Interviewer: What chemical problem does this site pose?

Designer: The target, a DUF3291 domain-containing protein from an unclassified Sphingomonas, presents a largely helical surface where greasy side chains lie between arginines. A binder has to shield the greasy part from water while accommodating the positive charges beside it. Everything said here about structure and binding comes from computational prediction, not measurement.

Interviewer: The target sequence is: MTASFVLSVTRFRVRSLRFLPFFMIHAQRSLVQIRRAEGYLGGALRHDRDHAYWTASVWRNEAALLAYVTSGAHRSAMPKMTEWGDEASTVRWDQDSAALPSWPEAIERMRRDGRAMPLRHPGSAHAALAFADSEPAQMARI

Our first working design is a 92-residue minibinder: MKKLTLEEAEKRFEKFIETGEFGGEEDKPVIIPFAAAFLAILEDDEEDREEYIEMAMEGLEDLGYTFKGKEDFLEFLENFVEERPEVFEKIQ

The two are predicted to dock like this:
């Protein structure tokens, strides 16, 4: 079987709790968008005790994922995220099934293969993806 | 369960802006609507502004505000935000 699904994992942390409710508004708008996005096959959220926000999603193909990230609420949120965040990263990979990764696997892949996204106020751990381990505070399926 | 008065809700938002303290699930329905109200003013994109307006209006009505319509809400919003210029300094 040559079918290949695209997995996307993102991690974002606000540089101050002051920004968290404003980020949550943008995150909610992105969730409304993703649930109706063409080619979206499922996803999960994790919010850590250190306020890092993780999103995992699985897509029919890369074109579907790119259409989602470059449009709508997700696109509109990106300039604010570069201002409000001190850590932001993404990792993507192909796999033979549409299964979401476990969070330990997603975190391992982020540390190993992730890419830091541009930020205006990066924290010291940002460029090297040297983010600390943290306990989950909330996890949910989309 | 005692519902906050509107004055109490406004004061809790103001305290959050001053201190950055964001406590638990009970703060979300109080803080989020006011945050959306400020985003509605800050945002230049018309589609994004409209969505923030809807979020703010719905959330404030859930807290007990009464608006006769969108125009009434926008008038309230302009007055509310105009009184609190320090919020924009803290979210930029």
């Amino acid at each position: 079987m040559t079918a290949s699904f695209v997995l996307s994992v993102t991690r974002f942390r606000v540089r101050s709790l002051r920004f968290l409710p404003f980020f949550m508004i943008h995150a909610q708008r992105s969730l409304v968008q993703i649930r109706r996005a063409e080619g979206y096959l499922g996803g999960a959220l994790r919010h850590d005790r250190d306020h890092a926000y993780w999103t995992a999603s699985v897509w029919r193909n890369e074109a579907a994922l790119l259409a989602y990230v470059t449009s709508g609420a997700h696109r509109s949120a990106m300039p604010k995220m570069t201002e409000w965040g001190d850590e932001a990263s993404t990792v993507r990979w192909d796999q033979d099934s549409a299964a979401l990764p476990s969070w330990p696997e997603a975190i391992e892949r982020m540390r190993r293969d992730g890419r830091a996204m541009p930020l205006r106020h990066p924290g010291s751990a940002h460029a090297a993806l040297a983010f600390a381990d943290s306990e989950p505070a909330q996890m949910a399926r989309i | 369960m005692k519902k906050l008065t509107l004055e109490e809700a406004e004061k809790r938002f103001e305290k959050f802006i001053e201190t950055g303290e964001f406590g638990g699930e009970e703060d979300k329905p109080v803080i989020i609507p006011f945050a959306a109200a400020f985003l509605a003013i800050l945002e230049d994109d018309e589609e994004d502004r409209e969505e923030y307006i809807e979020m703010a209006m719905e959330g404030l009505e859930d807290l007990g505000y009464t608006f006769k319509g969108k125009e009434d809400f926008l008038e309230f919003l302009e007055n509310f935000v105009e009184e609190r210029p320090e919020v924009f300094e803290k979210i930029q």

The first step is F22->Y/K28->N/Y52->W. The binder's loop residue F22 touches target P21 and M24, and its K28, in helix 2, touches target M24. Its Y52, in helix 3, lies against target I25, H26 and R29, hydrogen bonding to the histidine and arginine. Which binds more strongly, the variant or the working design?

Designer: The working design is predicted to, so it stays. The variant has no reliable placement on the target. Larger rings might crowd the interface, or the shorter asparagine might lose contact, but no single swap can be blamed.

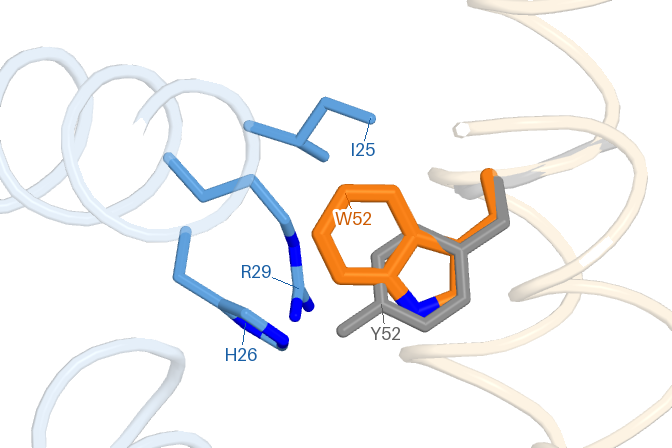
Binder Y52->W, with the variant laid onto the earlier pose, showing the old side chain in gray, the new in orange and target I25, H26 and R29 in blue. These views use one predicted model apiece and draw its polar contacts as dashes; the text goes by what most predictions agree on, which may be fewer bonds.

Interviewer: Take Y52->E/K90->R/I91->V. Binder Y52 has the contacts just described. In binder helix 5, K90 rests against the like-charged target R18, while I91 touches target F22 and makes a backbone hydrogen bond to target W84. Does this favour or disfavour binding?

Designer: It is predicted to disfavour binding, and is dropped. No dependable complex emerges. Glutamate and valine both offer less nonpolar surface, and arginine keeps the positive charge, but their effects can't be separated.

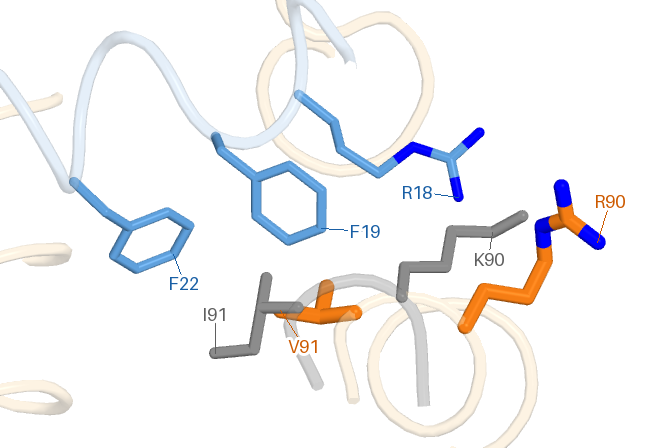
Binder K90->R/I91->V with target R18, F19 and F22.

Interviewer: Binder M55, in helix 3, leans on target I25. If M55->V were made, would binding suffer?

Designer: Yes, predicted binding suffers, so methionine stays. The bound arrangement becomes uncertain. Valine is shorter and less suited to helices, so it may fail to reach the target's isoleucine.

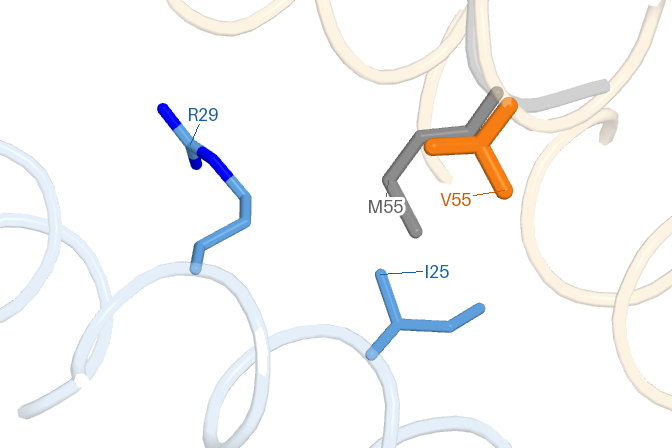
Binder M55->V with target I25 and R29.

Interviewer: Binder E51, also in helix 3, forms a salt bridge with target R29. Might E51->D bind more poorly?

Designer: No, binding is expected to be similar, and E51 remains. Aspartate keeps the salt bridge, although binder Y52 loses its hydrogen bond to target R29. Charge seems to matter more here than length.

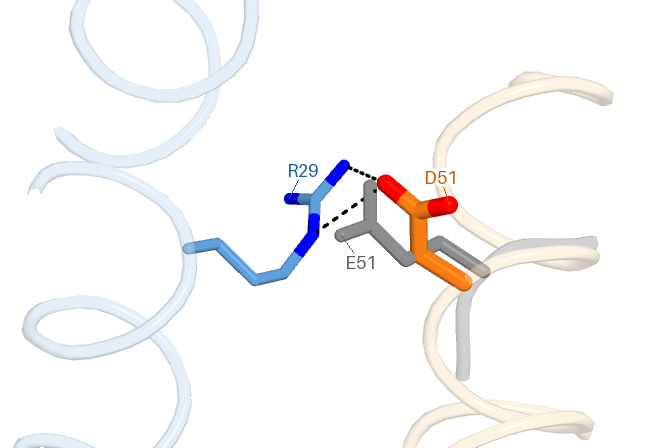
Binder E51->D with target R29.

Interviewer: Binder Y65 sits in a loop, with no lasting target contact. What is the verdict on Y65->I: tighter, looser or the same?

Designer: Much tighter in the prediction, and it enters the working design. Isoleucine makes no lasting contact either. Elsewhere, binder E18 gains a backbone hydrogen bond to target R18, binder A35 meets target P21, and binder L39 meets target H26, while binder K28 leaves target M24. The loop may influence how the helices settle, but the contacts don't establish the cause.

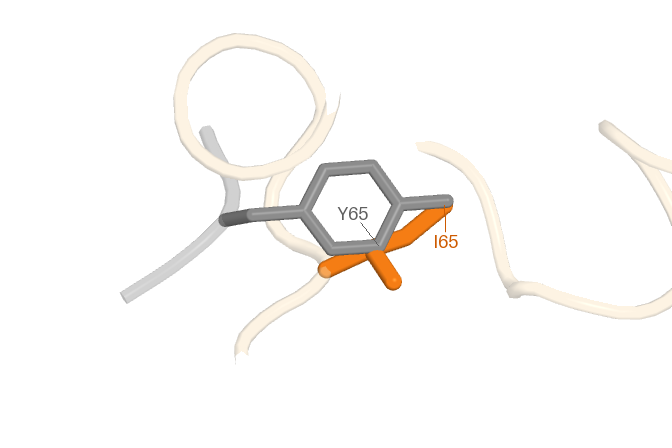
Binder Y65->I, with no target residue near enough to draw.

Interviewer: Binder L39, in helix 2, nestles among target F22, I25, H26, K80 and W84. What does L39->A do to complex formation?

Designer: Complex formation is predicted to be strongly disfavoured, so leucine stays. The variant finds no convincing position on the target. Alanine's methyl group probably leaves a hollow where leucine connects different parts of the site.

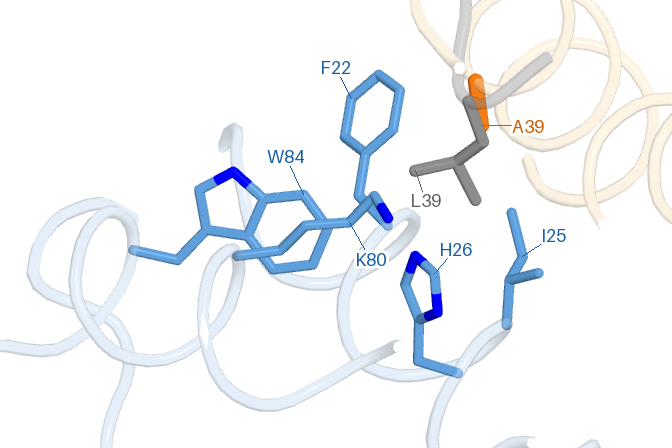
Binder L39->A with target F22, I25, H26, K80 and W84.

Interviewer: Binder Y52 now touches target I25 and R29 and hydrogen bonds to target H26 and R29. How does Y52->F rank against the working design?

Designer: The variant is predicted to bind more strongly, and is carried forward. Phenylalanine still lies against target I25 and R29, without the hydrogen bonds. Binder F38 gains contact with target F22, and binder L39 loses target K80. The ring seems to be the useful part: a hydroxyl sheds water on entering an interface, and its new bonds may not repay that cost.

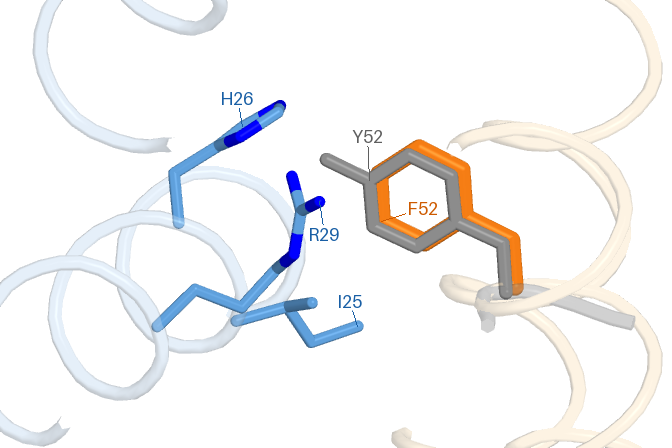
Binder Y52->F with target I25, H26 and R29.

Interviewer: Binder I32, in helix 2, touches target P21 and I25. Does I32->L favour or disfavour binding?

Designer: It disfavours predicted binding, so this step is set aside. Leucine keeps those contacts and adds target M24, while binder A36 meets target I25 and binder M55 meets target R29. However, binder I17 and E18 lose their backbone hydrogen bonds to target R18, and binder F38 parts from target F22. In this sequence, extra local packing may come at the expense of fit elsewhere.

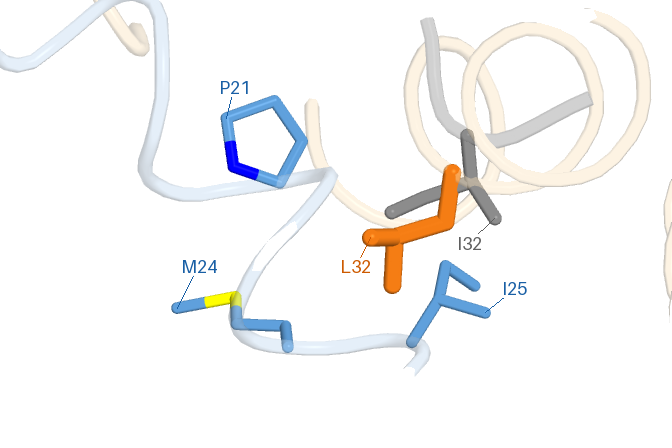
Binder I32->L with target P21, M24 and I25.

Interviewer: Binder I41, in helix 2, has no persistent contact with the target. Would binding suffer with I41->V?

Designer: No, it is predicted to hold steady, and I41 stays. Valine is also out of contact, which may be why the trim is tolerated, even though binder I32 loses touch with target P21.

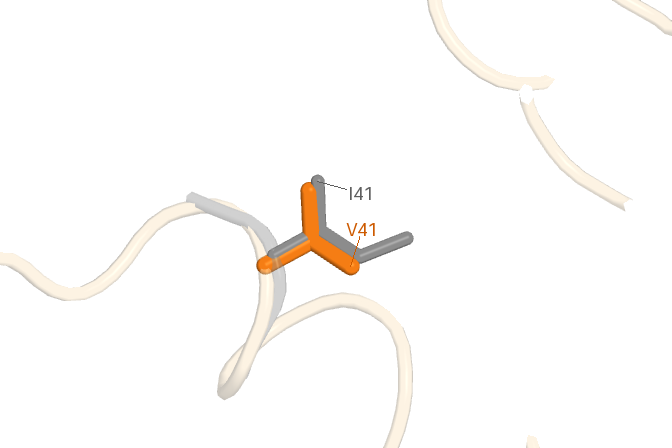
Binder I41->V, with no target residue close enough to show.

Interviewer: Binder A36, in helix 2, only grazes target I25. Might A36->V bind more poorly?

Designer: Yes, far poorer binding is expected, so alanine stays. No trustworthy bound structure appears. There is probably too little room for a branched side chain, and valine may also weaken the helix. A light contact needn't mean there is space to fill.

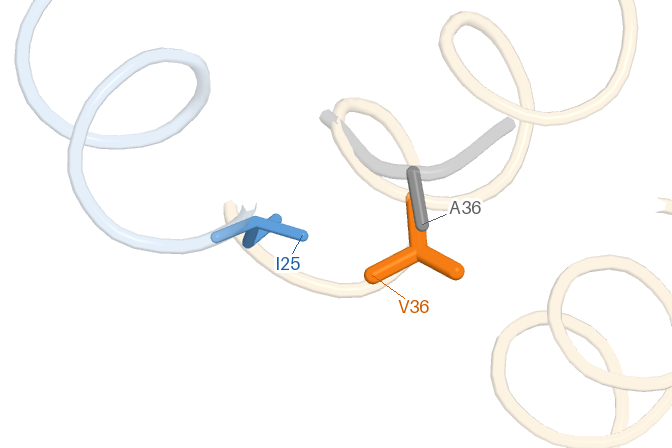
Binder A36->V with target I25.

Interviewer: Binder G23 is a loop residue with no regular partner on the target. Is G23->N tighter, looser or the same?

Designer: About the same, as computed, so the working design is unchanged. Asparagine finds no partner either, and the loop apparently manages without glycine's flexibility.

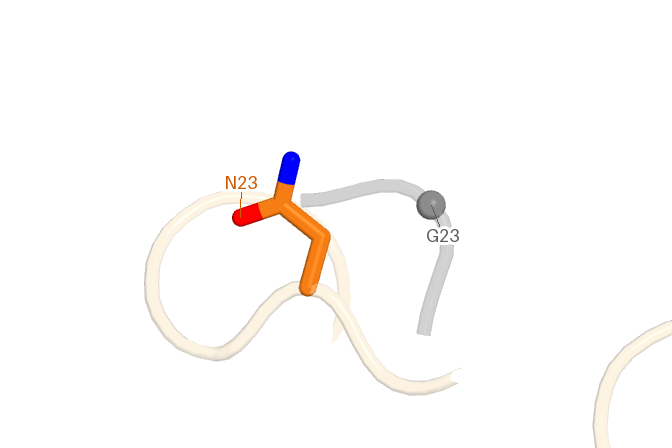
Binder G23->N, with the old binder laid onto the new pose and no target residue near enough to draw.

Interviewer: Binder E50, in helix 3, doesn't consistently touch the target. How does E50->D affect complex formation?

Designer: It is predicted to leave it essentially unaffected, and isn't adopted. Aspartate preserves the charge and also stays off the target, so the interface probably senses little difference.

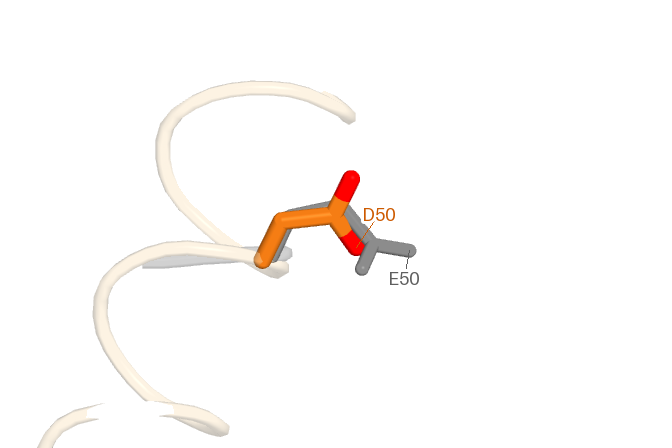
Binder E50->D, with no target residue within drawing range.

Interviewer: Now combine G23->N/I32->L/F88->L. Binder I32 touches target P21 and I25, while binder G23 and F88, the latter in helix 5, make no sustained target contact. Which binds more strongly, this variant or the working design?

Designer: The variant appears stronger in the prediction, and all three swaps are kept. Binder L32 touches target P21, M24 and I25, while binder N23 and L88 remain out of contact. Binder F22 gains target L20 and M24, and binder K28 regains target M24.

Alone, G23->N looks neutral and I32->L harmful. F88->L may therefore help, or the swaps may cooperate to close the binder around the target's methionine. Without a variant isolating F88->L, the credit belongs to the combination.

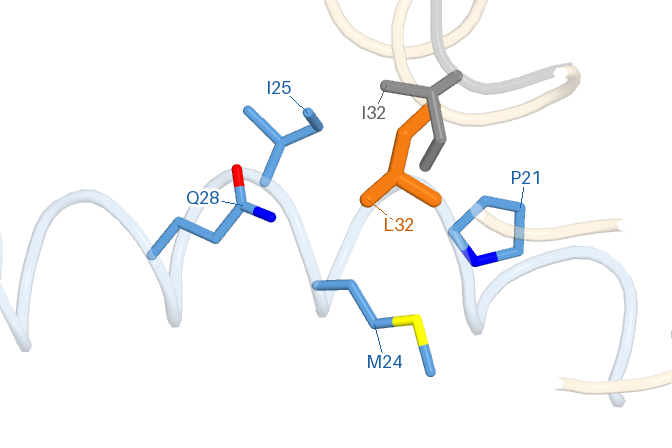
Binder I32->L with target P21, M24, I25 and Q28.

Interviewer: Binder E50 still has no steady partner on the target. In this new setting, does E50->D favour or disfavour binding?

Designer: It is predicted to do neither, and E50 stays. Aspartate again makes no lasting contact, suggesting that either acid serves here.

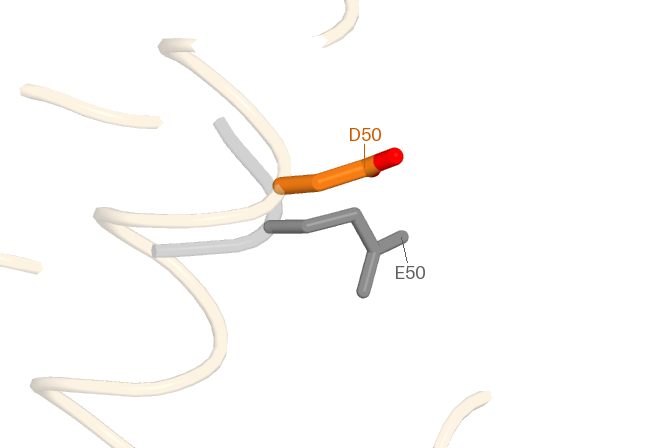
Binder E50->D in the updated design, with no target residue near enough to show.

Interviewer: Binder I91 rests against target F22 and W84, with a backbone hydrogen bond to the tryptophan. Would binding suffer with I91->F?

Designer: Yes, modelled binding suffers greatly, so isoleucine stays. The new ring touches target F19 and F22 but loses the packing and hydrogen bond with target W84. Binder F16 also loses target L17. The bulkier side chain probably has to sit differently, drawing the backbone away from its partner.

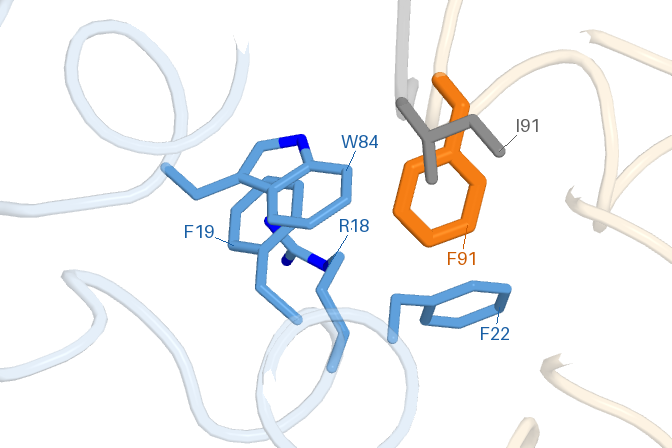
Binder I91->F with target R18, F19, F22 and W84.

Interviewer: The binder's own F22, in its loop, covers target L20, P21 and M24. Might F22->V bind more poorly?

Designer: Yes, much poorer binding is expected, and the swap is dropped. Valine makes no steady contact with the target. Binder K28 and L32 lose target M24, and binder E18 loses its backbone hydrogen bond to target R18. The ring's reach probably anchors this whole edge of the interface.

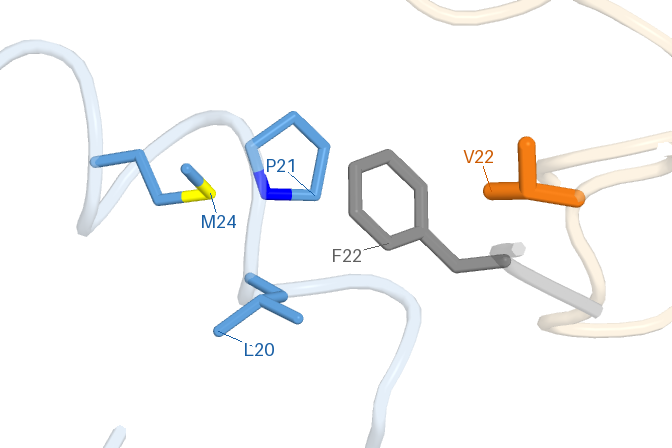
Binder F22->V with target L20, P21 and M24.

Interviewer: Which design comes out best overall?

Designer: The one carrying G23->N/I32->L/Y52->F/Y65->I/F88->L. It is predicted to bind far better than the starting design, with a confidently modelled interface.

Its sequence is: MKKLTLEEAEKRFEKFIETGEFNGEEDKPVILPFAAAFLAILEDDEEDREEFIEMAMEGLEDLGITFKGKEDFLEFLENFVEERPEVLEKIQ

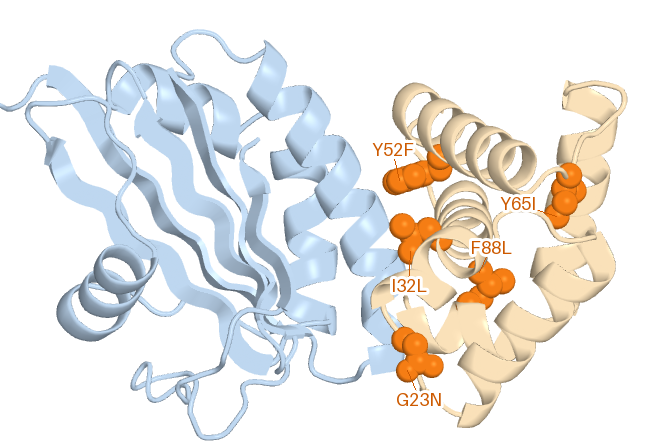
The whole final complex, with the target in pale blue, the binder in pale orange and side chains that differ from the start as orange spheres.

Interviewer: So what does this target want from a binder?

Designer: The predictions favour a closely fitted nonpolar surface over target P21, F22, M24 and I25, extending to target W84. On the binder, that means an aromatic ring at 22, leucine's bulk at 39, methionine's reach at 55 and isoleucine at 91, with a small alanine at 36. Phenylalanine is preferred to tyrosine at 52, while leucine at 32 is favoured only alongside its companion swaps.

Around that patch, the favoured design meets target R29 with the acidic binder residues D48 and E51, and either acid appears to suit 51. It meets target R18 through backbone hydrogen bonds from binder I17 and E18. Positions away from the interface deserve attention too, as isoleucine at binder 65 shows.

The predictions argue against shrinking binder 22, 39 or 55, putting a branched side chain at 36, or placing phenylalanine at 91. Those swaps all leave the position nonpolar, so the target appears to need side chains of a particular size and shape as well as greasy ones.